The target is the DUF3368 domain-containing protein from Methanospirillum, and the binder is a small designed protein of 76 residues.

Target sequence: MDLLSIIKKICGQIIVPKAVIEELKTGGDQGVDVPDLSLYDWIEVKEPLATSAVSLIQDLGRGETEVLLLALESPGSFVILDDNLARVYAELNSIPVIGTCGLLLKAKSDGLLPQVSPILDKLEKKGFFISPEFKQLVIRMAHE

Starting binder: QSFPEDILAAIAKGGALLRINGEPSEEDIEEAKRALANFAKNLIREGRIRNEATLESLRDFLDEDTYREIVRLFRQ

The two are predicted to dock like this:
Amino acid sequence: MDLLSIIKKICGQIIVPKAVIEELKTGGDQGVDVPDLSLYDWIEVKEPLATSAVSLIQDLGRGETEVLLLALESPGSFVILDDNLARVYAELNSIPVIGTCGLLLKAKSDGLLPQVSPILDKLEKKGFFISPEFKQLVIRMAHE
Amino acid sequence: QSFPEDILAAIAKGGALLRINGEPSEEDIEEAKRALANFAKNLIREGRIRNEATLESLRDFLDEDTYREIVRLFRQ
Repeated sequence: MDLLSIIKKICGQIIVPKAVIEELKTGGDQGVDVPDLSLYDWIEVKEPLATSAVSLIQDLGRGETEVLLLALESPGSFVILDDNLARVYAELNSIPVIGTCGLLLKAKSDGLLPQVSPILDKLEKKGFFISPEFKQLVIRMAHE
Repeated sequence: QSFPEDILAAIAKGGALLRINGEPSEEDIEEAKRALANFAKNLIREGRIRNEATLESLRDFLDEDTYREIVRLFRQ
């Protein structure tokens, strides 16, 4: 089972901000194929209705800002955020938050993902930062 | 060809939403307007708004009375 199908089973539908997709396309230079998310009817690409309010949060990236604005529009949703300041803003406004590592631990606990460690290694190669101490905690929580 | 990992890495960097419900209703949109106003007030209370011009973007989504209330809070 591939990683995206695992996320589907945990969450149902995910909403990815347009800014995050645009970053993917920009980072897909040098002939690297950029995934076509239209192939996945459970992945939705959206802009927030209050798109002009992106400038309100000057100390976040556009992706995190759009996630927060979309969450305000979508009661009952969780946000996936790993940026510390973005998590603070979510918590200040009672928006439920899960980190990438928490999502992976949930997937393993649900029997959908055989191992977390290889995914963490691949994410680190893609620029995801995790402190060595926290990475070891996550691996221990996964019983690996 | 690390396609699923590239998407997860992008989500990890920029975020995503896990949404259970369908399209927002008119009631959800009105609640979203209140939530945006409260979010702006929280940013003001936390000292994260440096100048009043930053608040002008709210006029595209919030009614004028609500916008002016937020500006009054900022000016305190």

Every structure and every effect on binding described here is computed, not measured, and any of it could be wrong.

What happens if an acidic residue near the end of the interface becomes a large aromatic one? The first step makes the mutation D60->Y in the binder's third helix. The starting design serves as the reference, and in it D60 hydrogen-bonds to the target's S52. Predicted affinity stays about level, so the reference is unchanged. The new tyrosine packs against S52 and no longer hydrogen-bonds to it. One modest contact seems to replace another, which may be why so little changes.

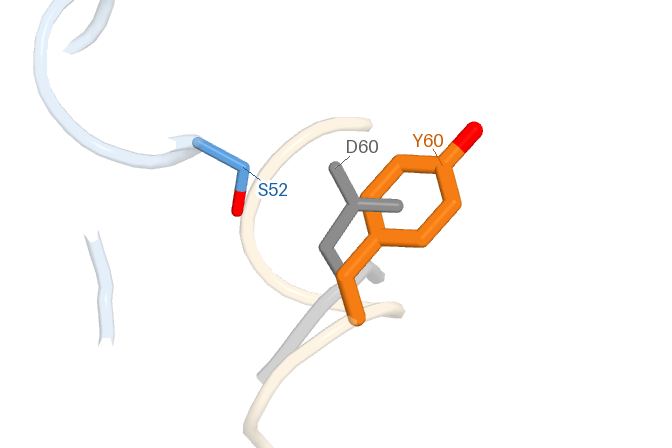
Close-up of D60->Y in the binder, with the old side chain in gray, the new one in orange and the target's S52 in blue. Each close-up shows one of several predicted models, with close polar atoms joined by dashes; the text goes by what most predictions agree on, which may be fewer bonds.

Does the neighboring phenylalanine need to be so greasy? F61, also in the third helix, packs on the target's L49 and A50, both in a loop. The next step tries F61->H, which keeps a ring but makes it more polar. The calculation neither favors nor disfavors the change, and the reference stays as it was. The histidine still packs on A50 and gains a hydrogen bond to S52, but it loses L49, and binder residues S57 and D60 lose their side-chain hydrogen bonds to S52. The polar gain and these losses plausibly offset each other.

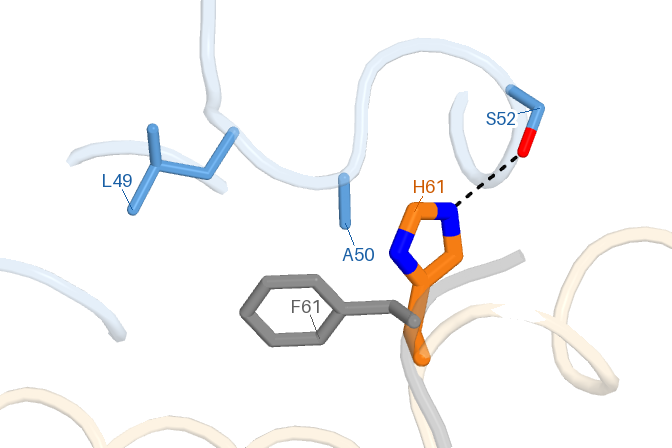
Close-up of F61->H in the binder, shown with the target's L49, A50 and S52.

Is a salt bridge worth more than a greasy contact at the edge of the first helix? The binder's E5 packs on the target's K122 and forms a salt bridge with it. The mutation E5->L removes the charge but keeps a side chain of useful size. The complex is predicted to be about as stable as before, so E5 remains in the reference. The leucine packs on K122, L123 and K126, and this broader contact may make up for the lost charge pairing.

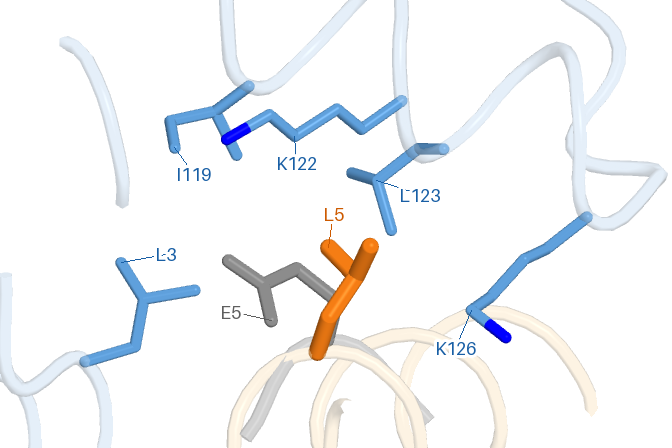
Close-up of E5->L in the binder, shown with the target's L3, I119, K122, L123 and K126.

Can a residue that hardly meets the target be trimmed away? L55, in the binder's third helix, makes only slight contact with the target's L56. The step L55->G strips off its side chain entirely. The mutation is predicted to destabilize the complex, and it is not kept. The model does not settle on a reliable placement for the glycine, so there are no new contacts to compare. Since the leucine touches so little of the target, the harm may come partly from losing greasy bulk within the binder itself.

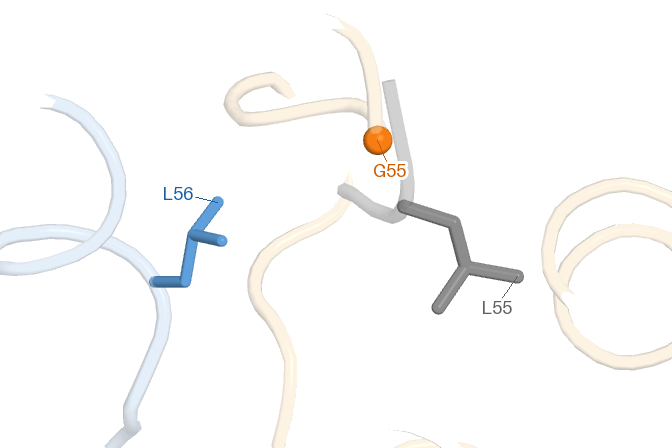
Close-up of L55->G in the binder, shown with the target's L56.

What does one extra hydroxyl do in the middle of the second helix? The binder's F39 packs on the target's I57, L72, Y89 and N93, a mostly greasy setting. The mutation F39->Y keeps the aromatic ring and adds a polar group to it. Predicted affinity falls, and the phenylalanine stays. No dependable position emerges for the tyrosine, so the contacts cannot explain the loss. One possibility is that the added polar group is poorly suited to such greasy surroundings.

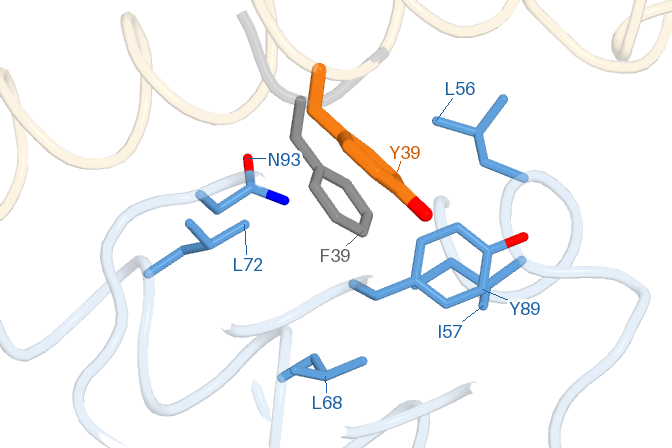
Close-up of F39->Y in the binder, shown with the target's L56, I57, L68, L72, Y89 and N93.

Would a much smaller side chain do at the same position? F39->T replaces the ring that meets I57, L72, Y89 and N93 with a short, partly polar group. This mutation, too, is disfavored by the calculation, and the reference keeps F39. Again the modelled placement is too uncertain to list contacts. Threonine and tyrosine differ greatly in size but share a hydroxyl, so the two results together fit a preference for a large, wholly nonpolar side chain here.

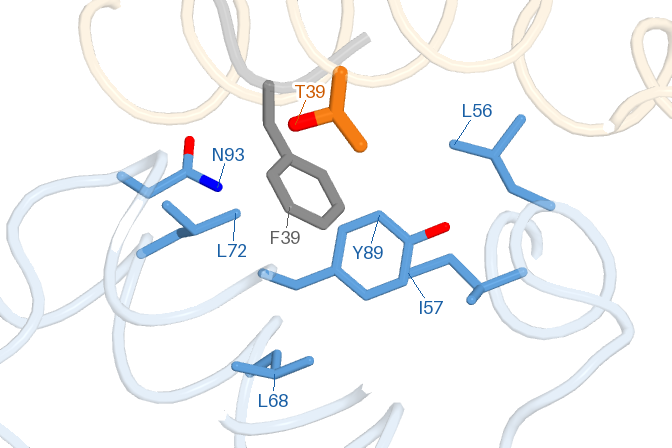
Close-up of F39->T in the binder, shown with the target's L56, I57, L68, L72, Y89 and N93.

Is there room for a bigger greasy residue in the first helix? The binder's L8 packs on the target's L3 and L123, and this step tests L8->F. Predicted affinity barely moves, and the leucine is retained. The phenylalanine does reach further, packing on I7 and T100 of the target as well as L3 and L123. Nearby, however, the binder's D6 no longer packs on K126. More contact at one position need not mean a better complex, and here the gain may be spent on such readjustments.

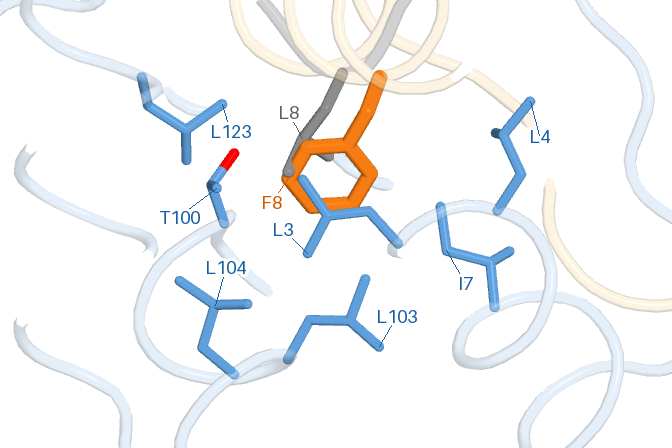
Close-up of L8->F in the binder, shown with the target's L3, L4, I7, T100, L103, L104 and L123.

Does D60 need its charge, or only its shape? The binder returns to aspartate 60, which hydrogen-bonds to the target's S52, and swaps it for its uncharged near-twin with D60->N. The calculation puts the two versions about level, so the aspartate stays. The asparagine only grazes S52, and the hydrogen bond is gone. As with tyrosine at this position, losing that bond has little predicted cost, which suggests that it contributes only modestly.

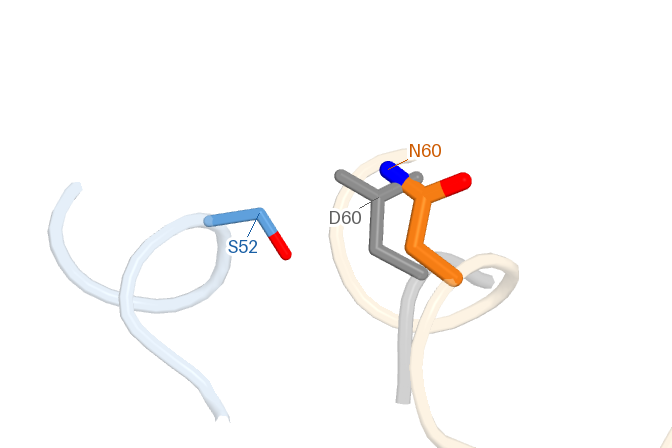
Close-up of D60->N in the binder, shown with the target's S52.

Are all positive charges equal beside a mixed patch of charge? The binder's R19, in the loop after its strand, shares a backbone-to-backbone hydrogen bond with the target's Q13, packs on I15, and sits close to the like-charged K46. The mutation is R19->K. No real change in affinity is expected, and R19 is kept. The lysine preserves the contacts with Q13 and I15 and forms a salt bridge with the target's E44. Because the positive charge survives, a small effect is unsurprising.

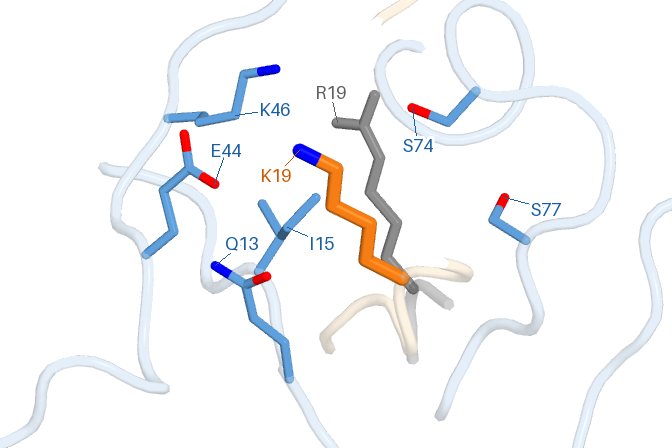
Close-up of R19->K in the binder, shown with the target's Q13, I15, E44, K46, S74 and S77.

How much does the bulk of I7 matter? This residue of the binder's first helix packs on the target's L4, P35 and L37. I7->A cuts it back to a single methyl group. The predicted stability of the complex is nearly unchanged, and the reference keeps its isoleucine. The alanine still packs on L4 and P35 but misses L37, which the binder's I11 now meets instead. That shift in a neighbor may cover part of the loss.

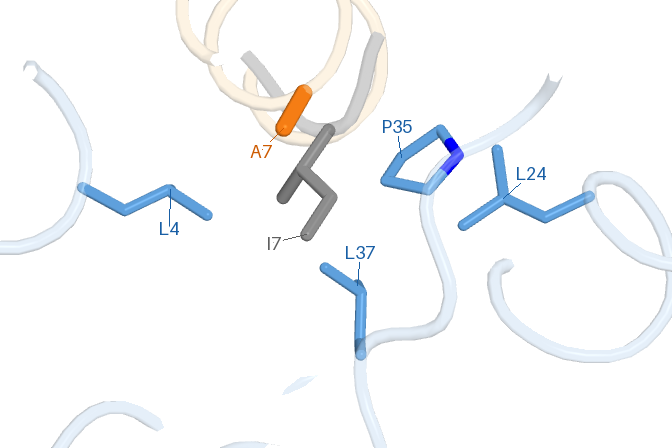
Close-up of I7->A in the binder, shown with the target's L4, L24, P35 and L37.

What if the acid at position 5 is kept but shortened? The binder's E5 still packs on K122 of the target and pairs with its charge. E5->D retains the negative charge on a shorter side chain. Predicted affinity holds steady, and the glutamate remains. The aspartate makes only faint contact with K122 and K126, and the salt bridge is no longer seen. Leucine, with no charge at all, also came out level here, so this edge of the interface appears tolerant.

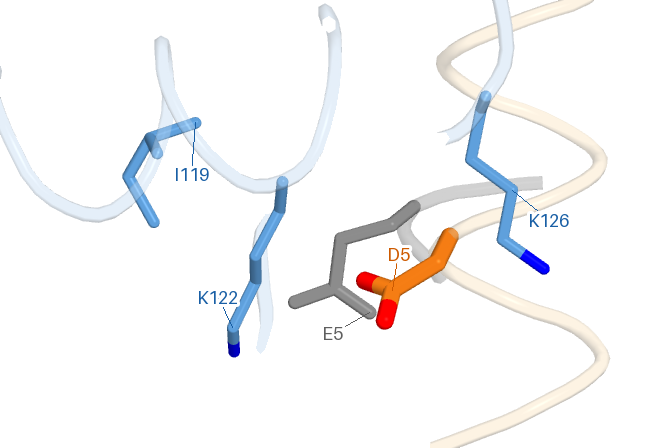
Close-up of E5->D in the binder, shown with the target's I119, K122 and K126.

Can a long, charged side chain replace a tiny one in the second helix? The binder's A35 packs on the target's L72 and does little else. The mutation A35->R adds both reach and polarity. It is predicted to stabilize the complex by a large margin, and the design with R35 becomes the new reference. The arginine still packs on L72, and its side chain also hydrogen-bonds to the backbone of A71 and L72. Those bonds are a likely source of the gain, though the binder's L36 also begins to pack on the target's A53.

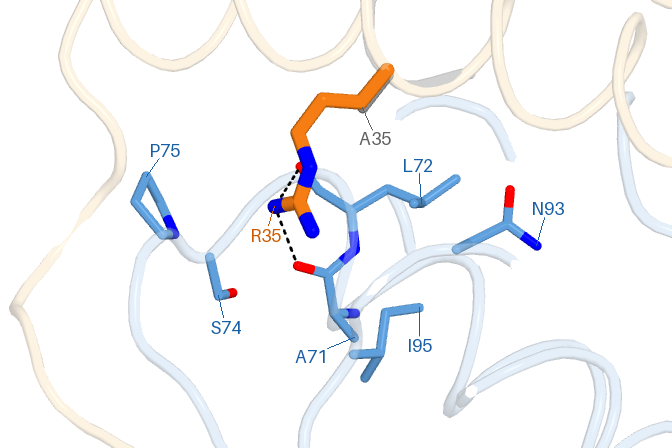
Close-up of A35->R in the binder, shown with the target's A71, L72, S74, P75, N93 and I95.

Is it the arginine's polarity that counts, or just its size? In the reference, R35 both packs on L72 and hydrogen-bonds to the target's backbone. R35->L keeps a sizable side chain without the polar group. The calculation strongly disfavors it, and R35 stays. The leucine still packs on L72 but cannot make the hydrogen bonds, and L36 loses its contact with A53. Bulk alone therefore seems a poor substitute for arginine's polar reach.

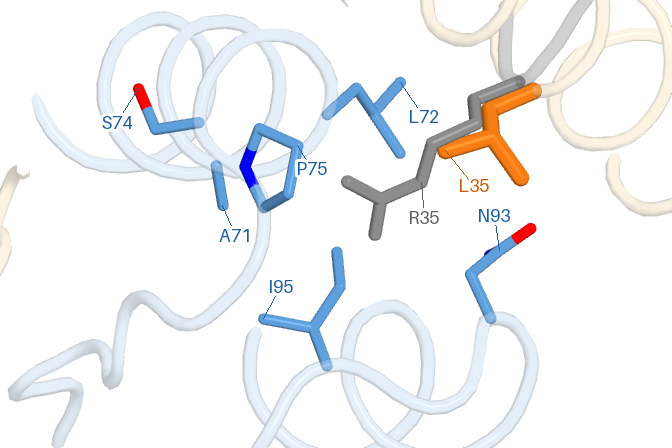
Close-up of R35->L in the binder, shown with the target's A71, L72, S74, P75, N93 and I95.

Could a slimmer residue serve better in the binder's strand? L18 packs on the target's C11, F78 and I80, and its backbone hydrogen-bonds with that of F78. L18->V shortens the side chain slightly while keeping it greasy. The mutation is expected to enhance affinity, and V18 joins R35 in the reference. Its own contacts are the same as before, so they do not explain the gain. Valine's smaller size may simply fit better, and small shifts elsewhere, such as the binder's I7 now packing on the target's Y40, may also contribute.

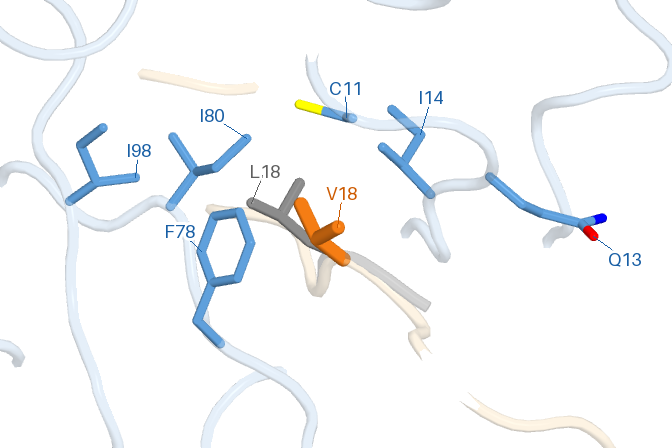
Close-up of L18->V in the binder, shown with the target's C11, Q13, I14, F78, I80 and I98.

Which is worth more in the loop after the second helix, a salt bridge or an aromatic ring? The binder's R48 pairs with the target's D59 and packs on Y89. R48->Y gives up the charge for a ring. Predicted affinity rises clearly, and Y48 is carried forward. The tyrosine packs on L85, V88 and Y89, all on one helix of the target. An aromatic side chain suits such a greasy surface, which may outweigh the lost salt bridge.

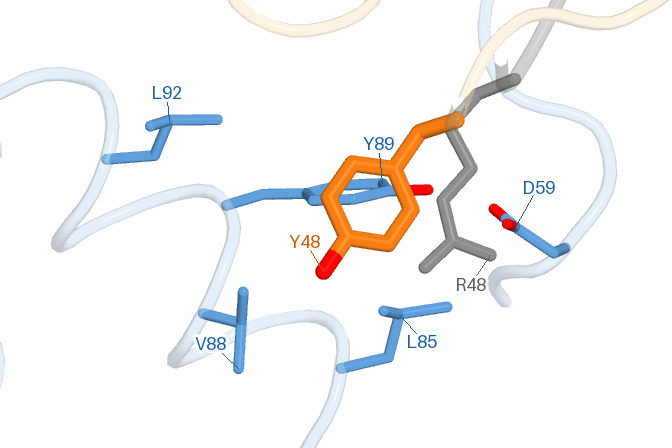
Close-up of R48->Y in the binder, shown with the target's D59, L85, V88, Y89 and L92.

Does the shape of a greasy residue matter at position 7? In the current reference, the binder's I7 packs on L4, P35, L37 and Y40 of the target. I7->L keeps the same size and greasiness but branches differently. The change is favored by the calculation, and L7 enters the reference. Oddly, the leucine makes only light contact with L4, I21, L24 and I43, so its own contacts do not account for the improvement. Its neighbors gain some: F3 now packs on L37, E5 on K126 and D6 on V32. They may be part of the reason.

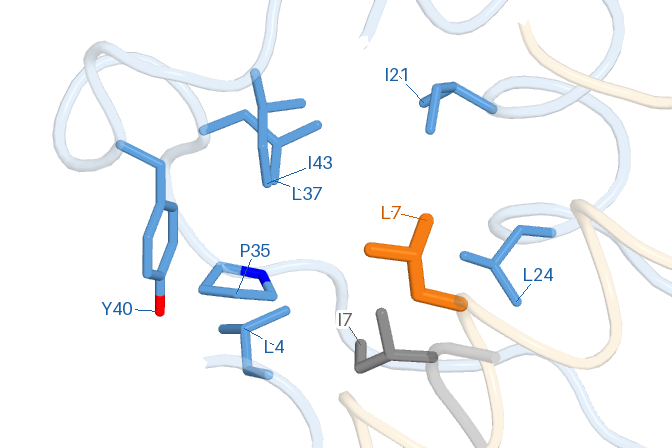
Close-up of I7->L in the binder, shown with the target's L4, I21, L24, P35, L37, Y40 and I43.

This last reference is the best design overall. It carries I7->L, L18->V, A35->R and R48->Y, and its predicted affinity is far above that of the starting binder.

Final binder: QSFPEDLLAAIAKGGALVRINGEPSEEDIEEAKRRLANFAKNLIREGYIRNEATLESLRDFLDEDTYREIVRLFRQ

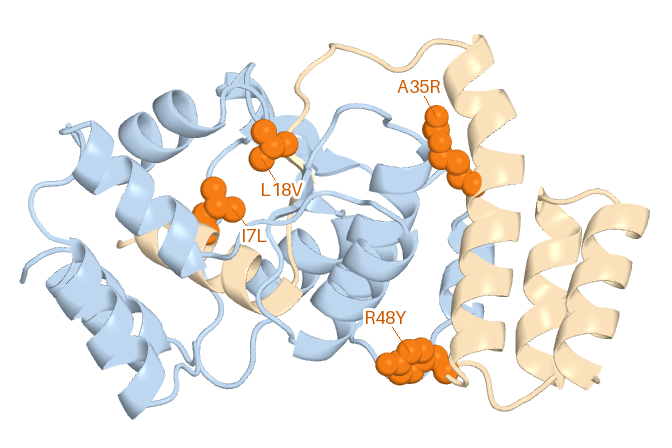
The whole final complex, with the target in pale blue, the binder in pale orange and the side chains that differ from the start as orange spheres.

What does this target want from a binder? The predictions favor a largely greasy interface with a few well-placed polar contacts. The clearest case is position 35 in the second helix, where arginine packs on L72 and hydrogen-bonds to the target's backbone. Alanine and leucine are both much weaker there, so a side chain that only packs is best avoided. At position 39, phenylalanine is favored among the target's L56, I57, L68 and L72, while tyrosine and threonine both cost predicted affinity. At position 48, a tyrosine against L85, V88, Y89 and L92 is preferred to an arginine paired with D59.

The strand calls for a compact greasy residue at position 18, where valine beats leucine, while the backbones of A16, L17 and V18 hydrogen-bond with the target's I80, I15 and F78. Position 7 favors leucine over isoleucine, although the contacts leave the reason open, and alanine matched isoleucine in an earlier reference. Leucine at position 55 is worth keeping even though it hardly meets the target, and glycine there is best avoided.

Other positions look forgiving. Changes at 5, 8, 19, 60 and 61 leave predicted affinity about level, so the salt bridge from E5 to K122 and the hydrogen bond from D60 to S52 seem helpful at most. These positions were tested only in the starting design, and their tolerance might differ in the final one.